The target is a DUF342 domain-containing protein from Actinomycetes.

Target sequence: MDDAEIREQLKELEAELARLRASAADIRREIGERWDAPTDAAEIAMVITNAEQQESLIETLEARRERLLQKLGSS

Starting antibody Fv, numbered sequentially along each chain: VH: QVQLQESGPGLVKPSETLSLTCTVSGGSLSDSYYHWTWIRQSPGKGLEWIGHILDSGKTYYNPSLKSRLTISIDTSKTQFSLKLSSVTAADTAIYYCVRLDIADGDSIWGQGTMVTVSS VL: DIQMTQSPSSLSASVGDRVTITCQASQDVHKLLNWYQQKPGKAPKLLIYDATNLQTGVPSRFSGSGSGTDFTFTISSLQPEDIATYFCQHLIHKTLAFGGGTKVEIK

Computed backbone of the complex, before any changes:
């Protein structure tokens, strides 16, 4: 993978991270709104599970970003 | 050229501990970019991830195996290992050690070693 | 846990045929899905990483597409040396799983 390919993958990855971080922030706001208003525990649990899945994907993509920056720095 | 090779007993008795070592040649285990991985393959369950270990010693285990599983790393010997306790016939499989690059999924596989659990 | 549902479990096709294999994840895995080829008696070999990227040295008749939960692997013109079992695989932080596999045979 040459530097141009790495930079293109980083650009795409950073755009996706921005989208996922925005989505995760929206889910956290939804959790706060449901916690402050009566709602059933099953609905809260589903929203929390969705947030955890998004955060796991973000963590994976952040690790890949770090690795790609390393490849760029060593080439 | 990095190469991985599994070693260990090919026959294990039920209720005993399965123990395998992966020896890495042509490279170092002190690289934080890699997950040092065990994967097994059986006719009943196909390819099954067992777990990862990082150069730091941090481990990640398949929840279905976690209670019986230990993966360890010895960077000075360029080895990482697998111990699976209380084995049954369901643990009969070909066991692979694998180096996974977290950036692109590039992988280097050992040749695999057959482990049979039998009385 | 992310479940991978791969189909078909087996197929038989003629040399030159277009072959399509699908993989469905139980949750969004973005593009973090790989395709492997395994020939009898050999370890799996990575063909495609991150849904669409061809690994170095892999023939261009192999391709992948998809994002999110639905992924497709294609052999544009099946060759005799493509007799193998093909697996999809995801890698999300801390976990890894394979699809059940698709055995490809020549008629």
């Amino acid at each position: 993978m040459d530097d141009a390919e790495i930079r293109e993958q980083l650009k795409e990855l950073e755009a996706e991270l921005a989208r996922l971080r925005a989505s995760a922030a929206d889910i956290r706001r939804e959790i706060g709104e449901r916690w402050d208003a009566p709602t059933d525990a099953a609905e809260i649990a589903m929203v929390i599970t969705n947030a955890e899945q998004q955060e796991s994907l973000i963590e994976t993509l952040e690790a890949r970003r770090e690795r790609l920056l390393q490849k760029l720095g060593s080439s | 050229q990095v190469q991985l090779q599994e070693s260990g007993p090919g026959l294990v008795k039920p209720s005993e501990t399965l123990s395998l070592t992966c020896t890495v040649s042509g490279g170092s285990l002190s690289d934080s970019y890699y997950h040092w991985t065990w994967i097994r393959q059986s006719p009943g369950k196909g390819l099954e991830w067992i777990g990862h270990i990082l150069d730091s010693g941090k481990t990640y285990y398949n929840p279905s195996l976690k209670s019986r599983l230990t993966i360890s790393i010895d960077t000075s010997k360029t080895q990482f290992s697998l111990k699976l306790s209380s084995v049954t016939a369901a643990d009969t499989a070909i066991y692979y050690c694998v180096r996974l690059d977290i950036a692109d999924g590039d992988s280097i596989w050992g040749q695999g070693t057959m482990v049979t659990v039998s009385s | 846990d992310i479940q991978m549902t791969q189909s078909p479990s087996s197929l038989s096709a003629s040399v030159g045929d277009r072959v399509t294999i699908t993989c469905q994840a139980s949750q969004d895995v973005h593009k973090l899905l790989n395709w492997y080829q395994q020939k009898p008696g050999k370890a799996p070999k990575l063909l495609i990483y991150d849904a669409t990227n061809l690994q170095t040295g892999v023939p261009s008749r192999f391709s992948g597409s998809g994002s999110g939960t639905d992924f497709t692997f294609t052999i544009s013109s099946l060759q005799p040396e493509d007799i193998a079992t093909y697996f999809c695989q995801h890698l999300i932080h801390k976990t890894l799983a394979f699809g059940g596999g698709t055995k490809v045979e020549i008629k």

All structures and binding changes here are computed predictions, not experimental observations.

## Round 1

Heavy-chain Ser32 grazes the target's Gln70, while Ile102 contacts its Ala63, Arg64 and Arg67. Light-chain Leu32 packs against target Thr60, Leu61 and Arg64, and Asp50 forms a salt bridge with that arginine. Is predicted binding better or worse after heavy-chain S32T + I102V and light-chain L32I + D50T?

Result: Worse, with no reliable pose. Removing Arg64's acidic partner may contribute, but the starting sequence remains the working design.

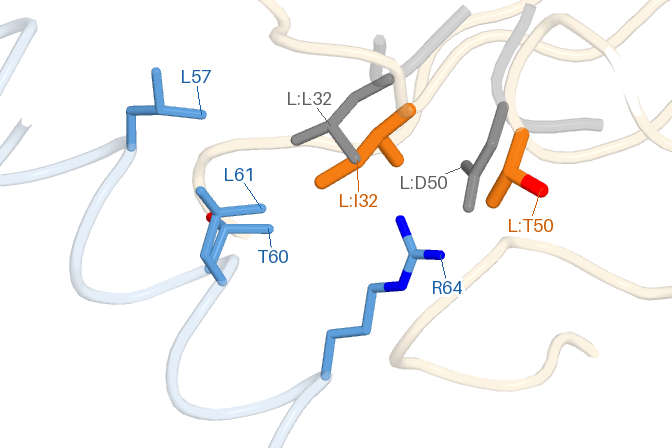
Light-chain L32I + D50T near target Thr60, Leu61 and Arg64, with old side chains gray, new ones orange and target residues blue. Here and below, any dashes link polar atoms that lie close in one sampled model; only those that persist from model to model count as bonds in the text.

## Round 2

The same residues, with the same contacts, change differently. Where does heavy-chain S32A + I102V with light-chain L32E + D50R land relative to the working design?

Result: On par in the prediction, so it is not kept. Light-chain Arg50 sits near the like-charged target Arg64, but Glu32 takes over the salt bridge. This suggests that Arg64's acidic partner can come from either position.

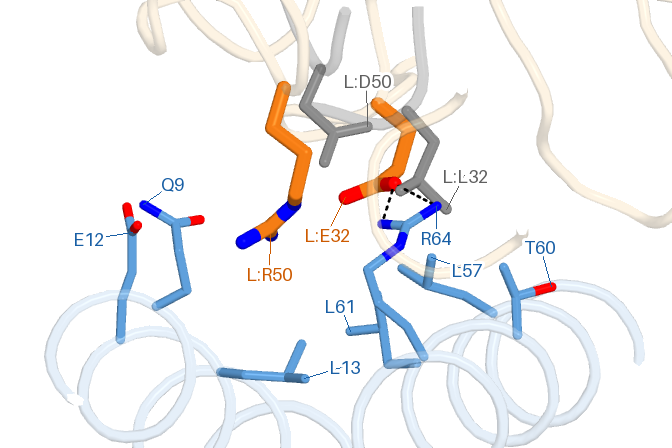
Light-chain L32E + D50R near target Leu61 and Arg64.

## Round 3

Heavy-chain Tyr33 rests on target Arg67 and Gln70. Light-chain His30 hydrogen-bonds to target Glu16 and touches Leu57, framework Tyr49 brushes target Met1 and Gln9, and Asp50 pairs with Arg64. How does heavy-chain Y33I with light-chain H30F + Y49W + D50E fare?

Result: It is predicted to fare worse and yields no dependable pose. Phenylalanine cannot replace histidine's hydrogen bond, though any of the mutations could be responsible.

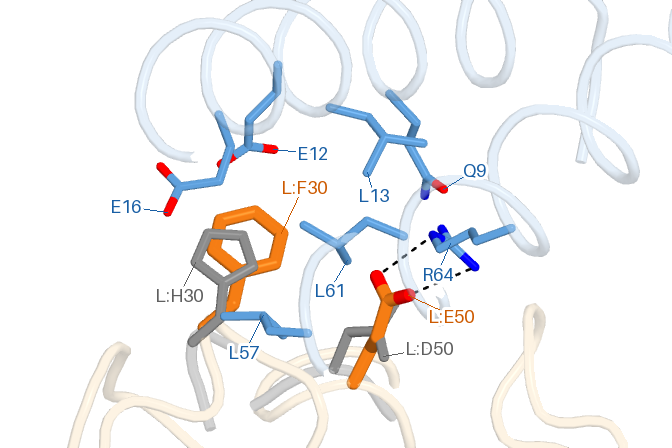
Light-chain H30F + D50E near target Glu16, Leu57 and Arg64.

## Round 4

Heavy-chain Lys58 has no stable contact, Asp101 pairs with target Arg67 and Lys71, and Ala103 lies against target Arg64, Arg67 and Leu68. Light-chain His30 bonds to target Glu16. Would heavy-chain K58R + D101N + A103Y with light-chain H30Y mature affinity?

Result: No, predicted affinity erodes, and the pose is uncertain. Neutralizing an acid beside two basic residues and crowding alanine's spot are both plausible causes.

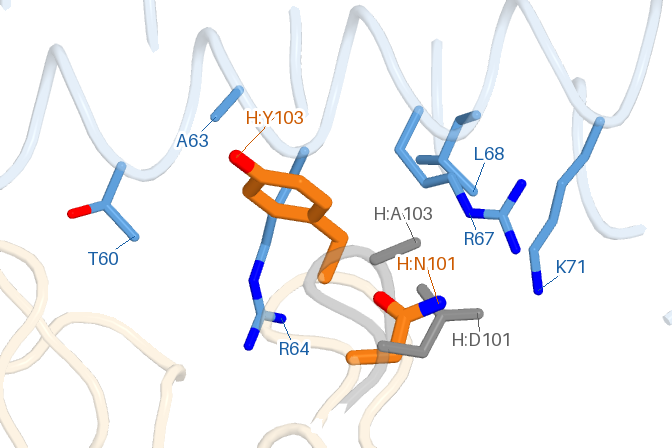
Heavy-chain A103Y + D101N, laid onto the earlier design's pose, near target Arg64, Arg67 and Lys71.

## Round 5

Heavy-chain Asp104 only skims the target's Met1 and Lys71. Does D104E leave affinity unchanged?

Result: No, predicted affinity increases, and this becomes the working design. Glu104 packs against target Arg67 and forms salt bridges with it and Lys71, probably because the extra methylene extends its reach. Heavy-chain Asp101 gives up Lys71, and Tyr33 shifts to target Ala63 and Glu66.

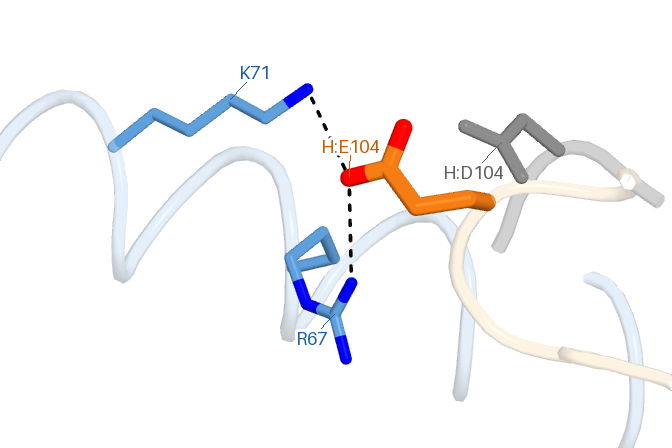
Heavy-chain D104E near target Arg67 and Lys71, with the old binder laid onto the new pose.

## Round 6

Heavy-chain Ile102 and Ala103 now meet target Ala63, Arg64 and Arg67, beside Glu104's salt bridges. Light-chain Leu32 covers target Leu57, Thr60 and Leu61. Is the binder stronger or weaker after heavy-chain I102Q + A103Y + E104D and light-chain L32I?

Result: Much weaker in the prediction, with no trustworthy pose. Shortening Glu104 presumably undoes its gain, and the other mutations may disturb packing.

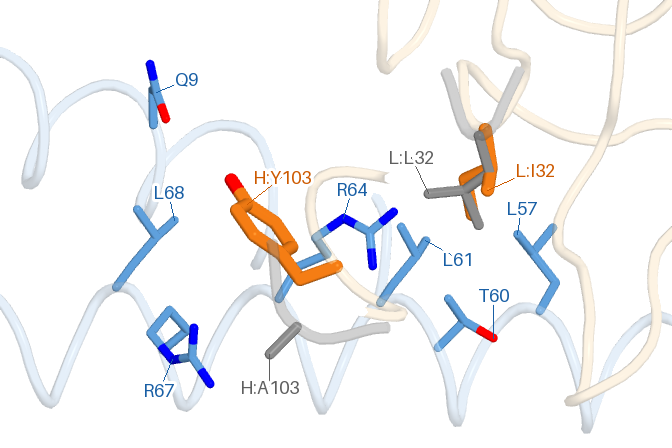
Heavy-chain A103Y and light-chain L32I, laid onto the earlier design's pose, near target Leu61, Arg64 and Arg67.

## Round 7

Heavy-chain Ala103 touches target Ala63 and Arg67. Light-chain Gln27, Asp50 and Lys94 engage target Gln53, Arg64 and Ser56, respectively. Where does heavy-chain A103E with light-chain Q27P + D50W + K94Y land?

Result: Far below the working design in predicted binding. No convincing pose emerges, but chemistry suggests a cost: tryptophan cannot form Asp50's salt bridge, nor proline Gln27's side-chain hydrogen bonds.

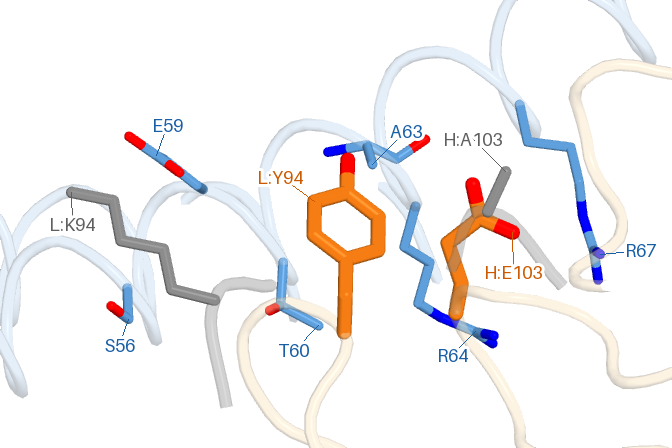
Heavy-chain A103E and light-chain K94Y near target Ser56, Ala63 and Arg67.

## Round 8

Heavy-chain Tyr34 makes no lasting contact with the target. How does Y34L compare with the working design?

Result: It is predicted to fare about equally and is set aside. Leucine makes no stable contact either, which likely explains the indifference.

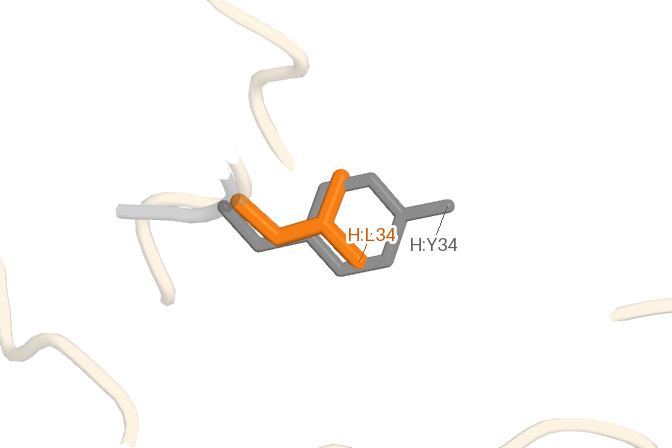
Heavy-chain Y34L, with no target residue close enough to draw.

## Round 9

Heavy-chain Asp31 grazes target Arg67. Light-chain His30 now packs against target Glu16 and Leu61, Thr52 has no steady partner, and Lys94 contacts target Ser56. Would heavy-chain D31N with light-chain H30S + T52S + K94R mature affinity?

Result: Yes, predicted affinity improves, and all four mutations join the working design. Light-chain Ser30 hydrogen-bonds to target Glu16 and touches Leu57, while Arg94 keeps Ser56 and adds a salt bridge to target Glu59. The other two make no steady contact. The new polar pairings may explain the gain, but neither is tested alone.

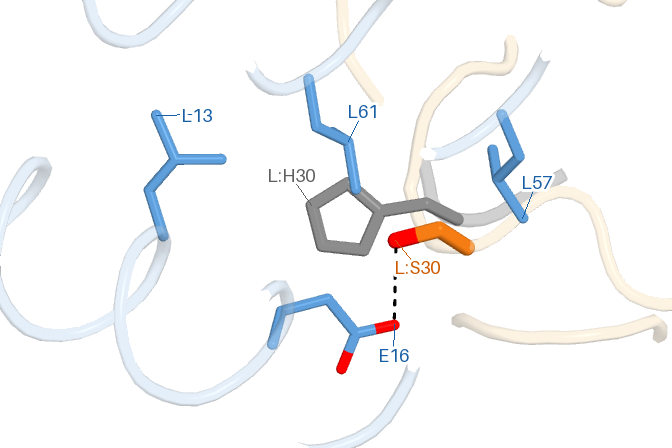
Light-chain H30S near target Glu16, Leu57 and Leu61.

## Round 10

Light-chain Leu91 lightly brushes target Thr60 and Arg64. Does L91I leave affinity unchanged?

Result: Yes, predicted affinity holds about level, and the mutation is not adopted. Isoleucine only grazes Thr60, so a similar hydrophobe at this marginal contact seems to matter little.

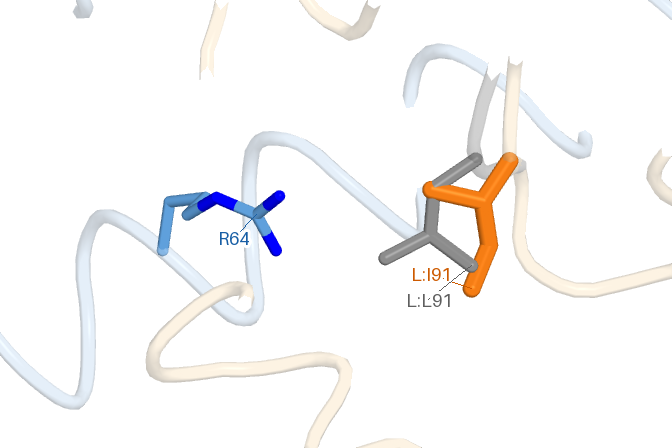
Light-chain L91I near target Arg64.

## Round 11

Heavy-chain Ile102 contacts target Ala63 and Arg64, and Glu104 pairs with Arg67 and Lys71. Light-chain Asp50 pairs with target Arg64, and Arg94 with Glu59. Is binding better or worse after heavy-chain I102V + E104R and light-chain D50S + R94S?

Result: Far worse in the prediction, without a credible pose. The likely reason is electrostatic: several salt-bridging side chains disappear, and heavy-chain Arg104 would face positive charges.

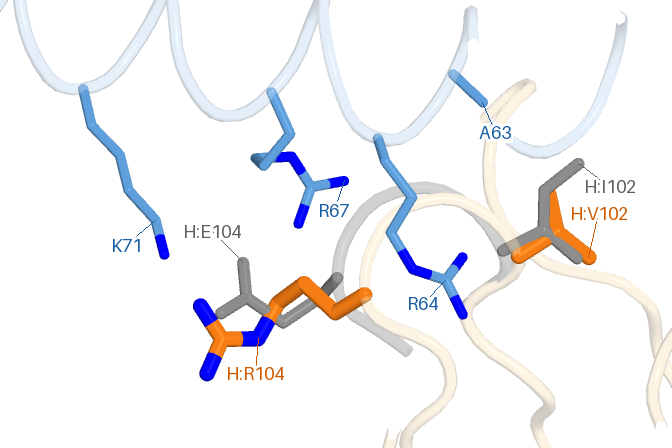
Heavy-chain I102V + E104R, laid onto the earlier design's pose, near target Arg64, Arg67 and Lys71.

## Round 12

Heavy-chain Tyr34 and light-chain Lys31 have no stable contacts. Light-chain Leu91 skims target Thr60 and Arg64, while His93 touches target Glu59 and bonds to Thr60 through the backbone. Where does heavy-chain Y34L with light-chain K31I + L91I + H93E land?

Result: Above the working design in the prediction, so all four carry forward. Light-chain Ile31 packs against target Glu12, Glu16 and Leu61, whereas Glu93 sits near the like-charged Glu59. Since Y34L and L91I were each neutral earlier, Ile31's new packing is a plausible explanation, though it is never isolated.

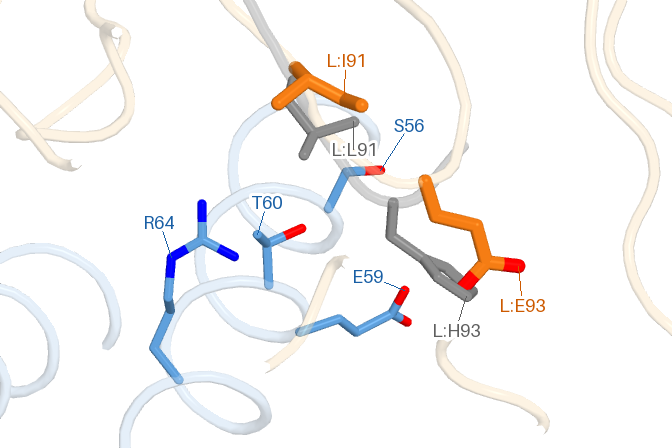
Light-chain H93E + L91I near target Glu59, Thr60 and Arg64.

## Round 13

Light-chain Asp28 makes only glancing contact with target Leu20, Gln54 and Leu57. How does D28F fare?

Result: It is predicted to fare worse and is dropped. Phe28 packs against both leucines and makes a backbone hydrogen bond to target Gln53. However, light-chain Ile31 loses target Glu12, and Asn53 loses Gln9. The ring may gain its contacts by displacing others.

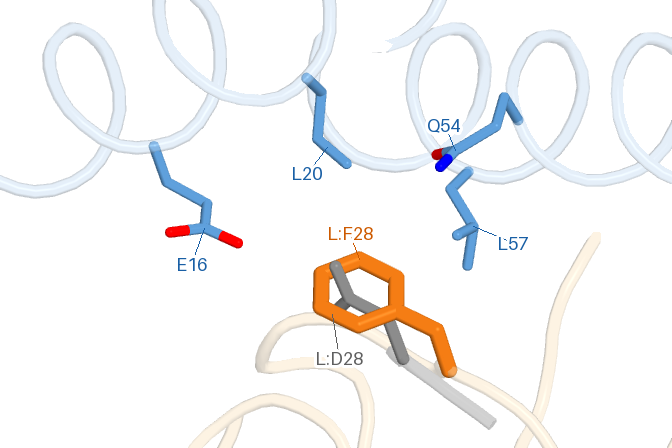
Light-chain D28F near target Leu20, Gln54 and Leu57.

## Round 14

Heavy-chain Ile102 contacts target Thr60 and Arg64. Light-chain Leu32 covers target Leu57, Thr60 and Leu61, Ser52 grazes target Glu12, and Glu93 lies near Glu59. Would heavy-chain I102T with light-chain L32W + S52N + E93D mature affinity?

Result: No, predicted affinity falls sharply, and no reliable pose forms. Tryptophan may be too large for Leu32's spot, but the other mutations could share the blame.

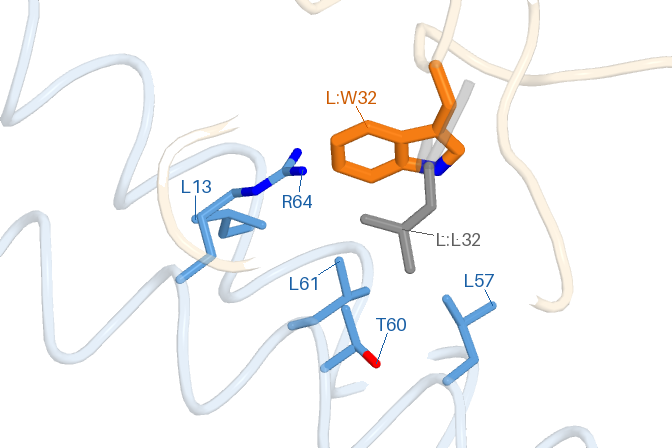
Light-chain L32W near target Leu57, Thr60 and Leu61.

## Round 15

Light-chain Ser30 hydrogen-bonds to target Glu16. Does S30Y leave affinity unchanged?

Result: No, predicted affinity drops, and serine stays. Tyr30 packs against target Glu16 and Leu61 but loses the hydrogen bond, and light-chain Ile31 loses its contacts with Glu12, Glu16 and Leu61. The ring appears to crowd out its neighbor.

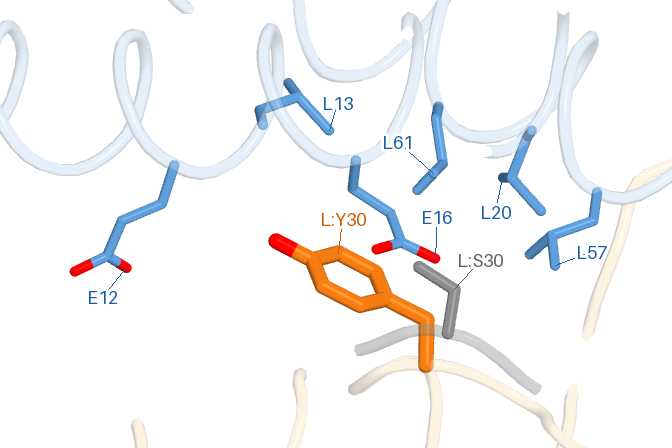
Light-chain S30Y near target Glu16, Leu57 and Leu61.

## What this target wants

The best design comes from round 12. It carries heavy-chain D31N + Y34L + D104E and light-chain H30S + K31I + T52S + L91I + H93E + K94R. It is predicted to bind far better than the start, with moderate confidence in the modelled interface.

Final sequence: VH: QVQLQESGPGLVKPSETLSLTCTVSGGSLSNSYLHWTWIRQSPGKGLEWIGHILDSGKTYYNPSLKSRLTISIDTSKTQFSLKLSSVTAADTAIYYCVRLDIAEGDSIWGQGTMVTVSS VL: DIQMTQSPSSLSASVGDRVTITCQASQDVSILLNWYQQKPGKAPKLLIYDASNLQTGVPSRFSGSGSGTDFTFTISSLQPEDIATYFCQHIIERTLAFGGGTKVEIK

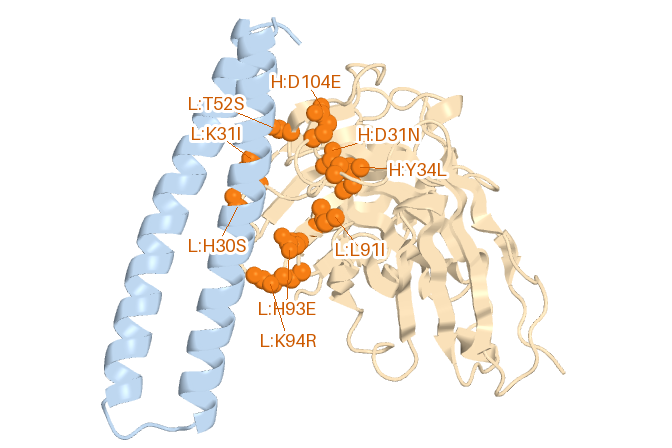
The final complex, with the target pale blue, the binder pale orange and side chains that differ from the start as orange spheres.

The predictions favor acids facing the target's basic helical stretch: heavy-chain Asp101 at Arg67, light-chain Asp50 at Arg64, and heavy-chain Glu104 reaching Arg67 and Lys71. Glutamate over aspartate at 104 is the only gain traced to a single mutation.

They also favor compact nonpolar side chains against the helices, with heavy-chain Ile102 and Ala103 over target Thr60, Ala63 and Arg67, and light-chain Ile31, Leu32 and Ile92 around target Leu57 and Leu61. Hydrogen bonds complete the modelled interface, joining heavy-chain Tyr33 to target Glu66, and light-chain Ser30 and Arg94 to target Glu16 and Ser56.

The clearest things to avoid are large aromatics at light-chain 28 and 30, which lower predicted binding on their own. Combined mutations also caution against bulk at heavy-chain 103 or light-chain 32, and against leaving the target's basic residues without acidic partners.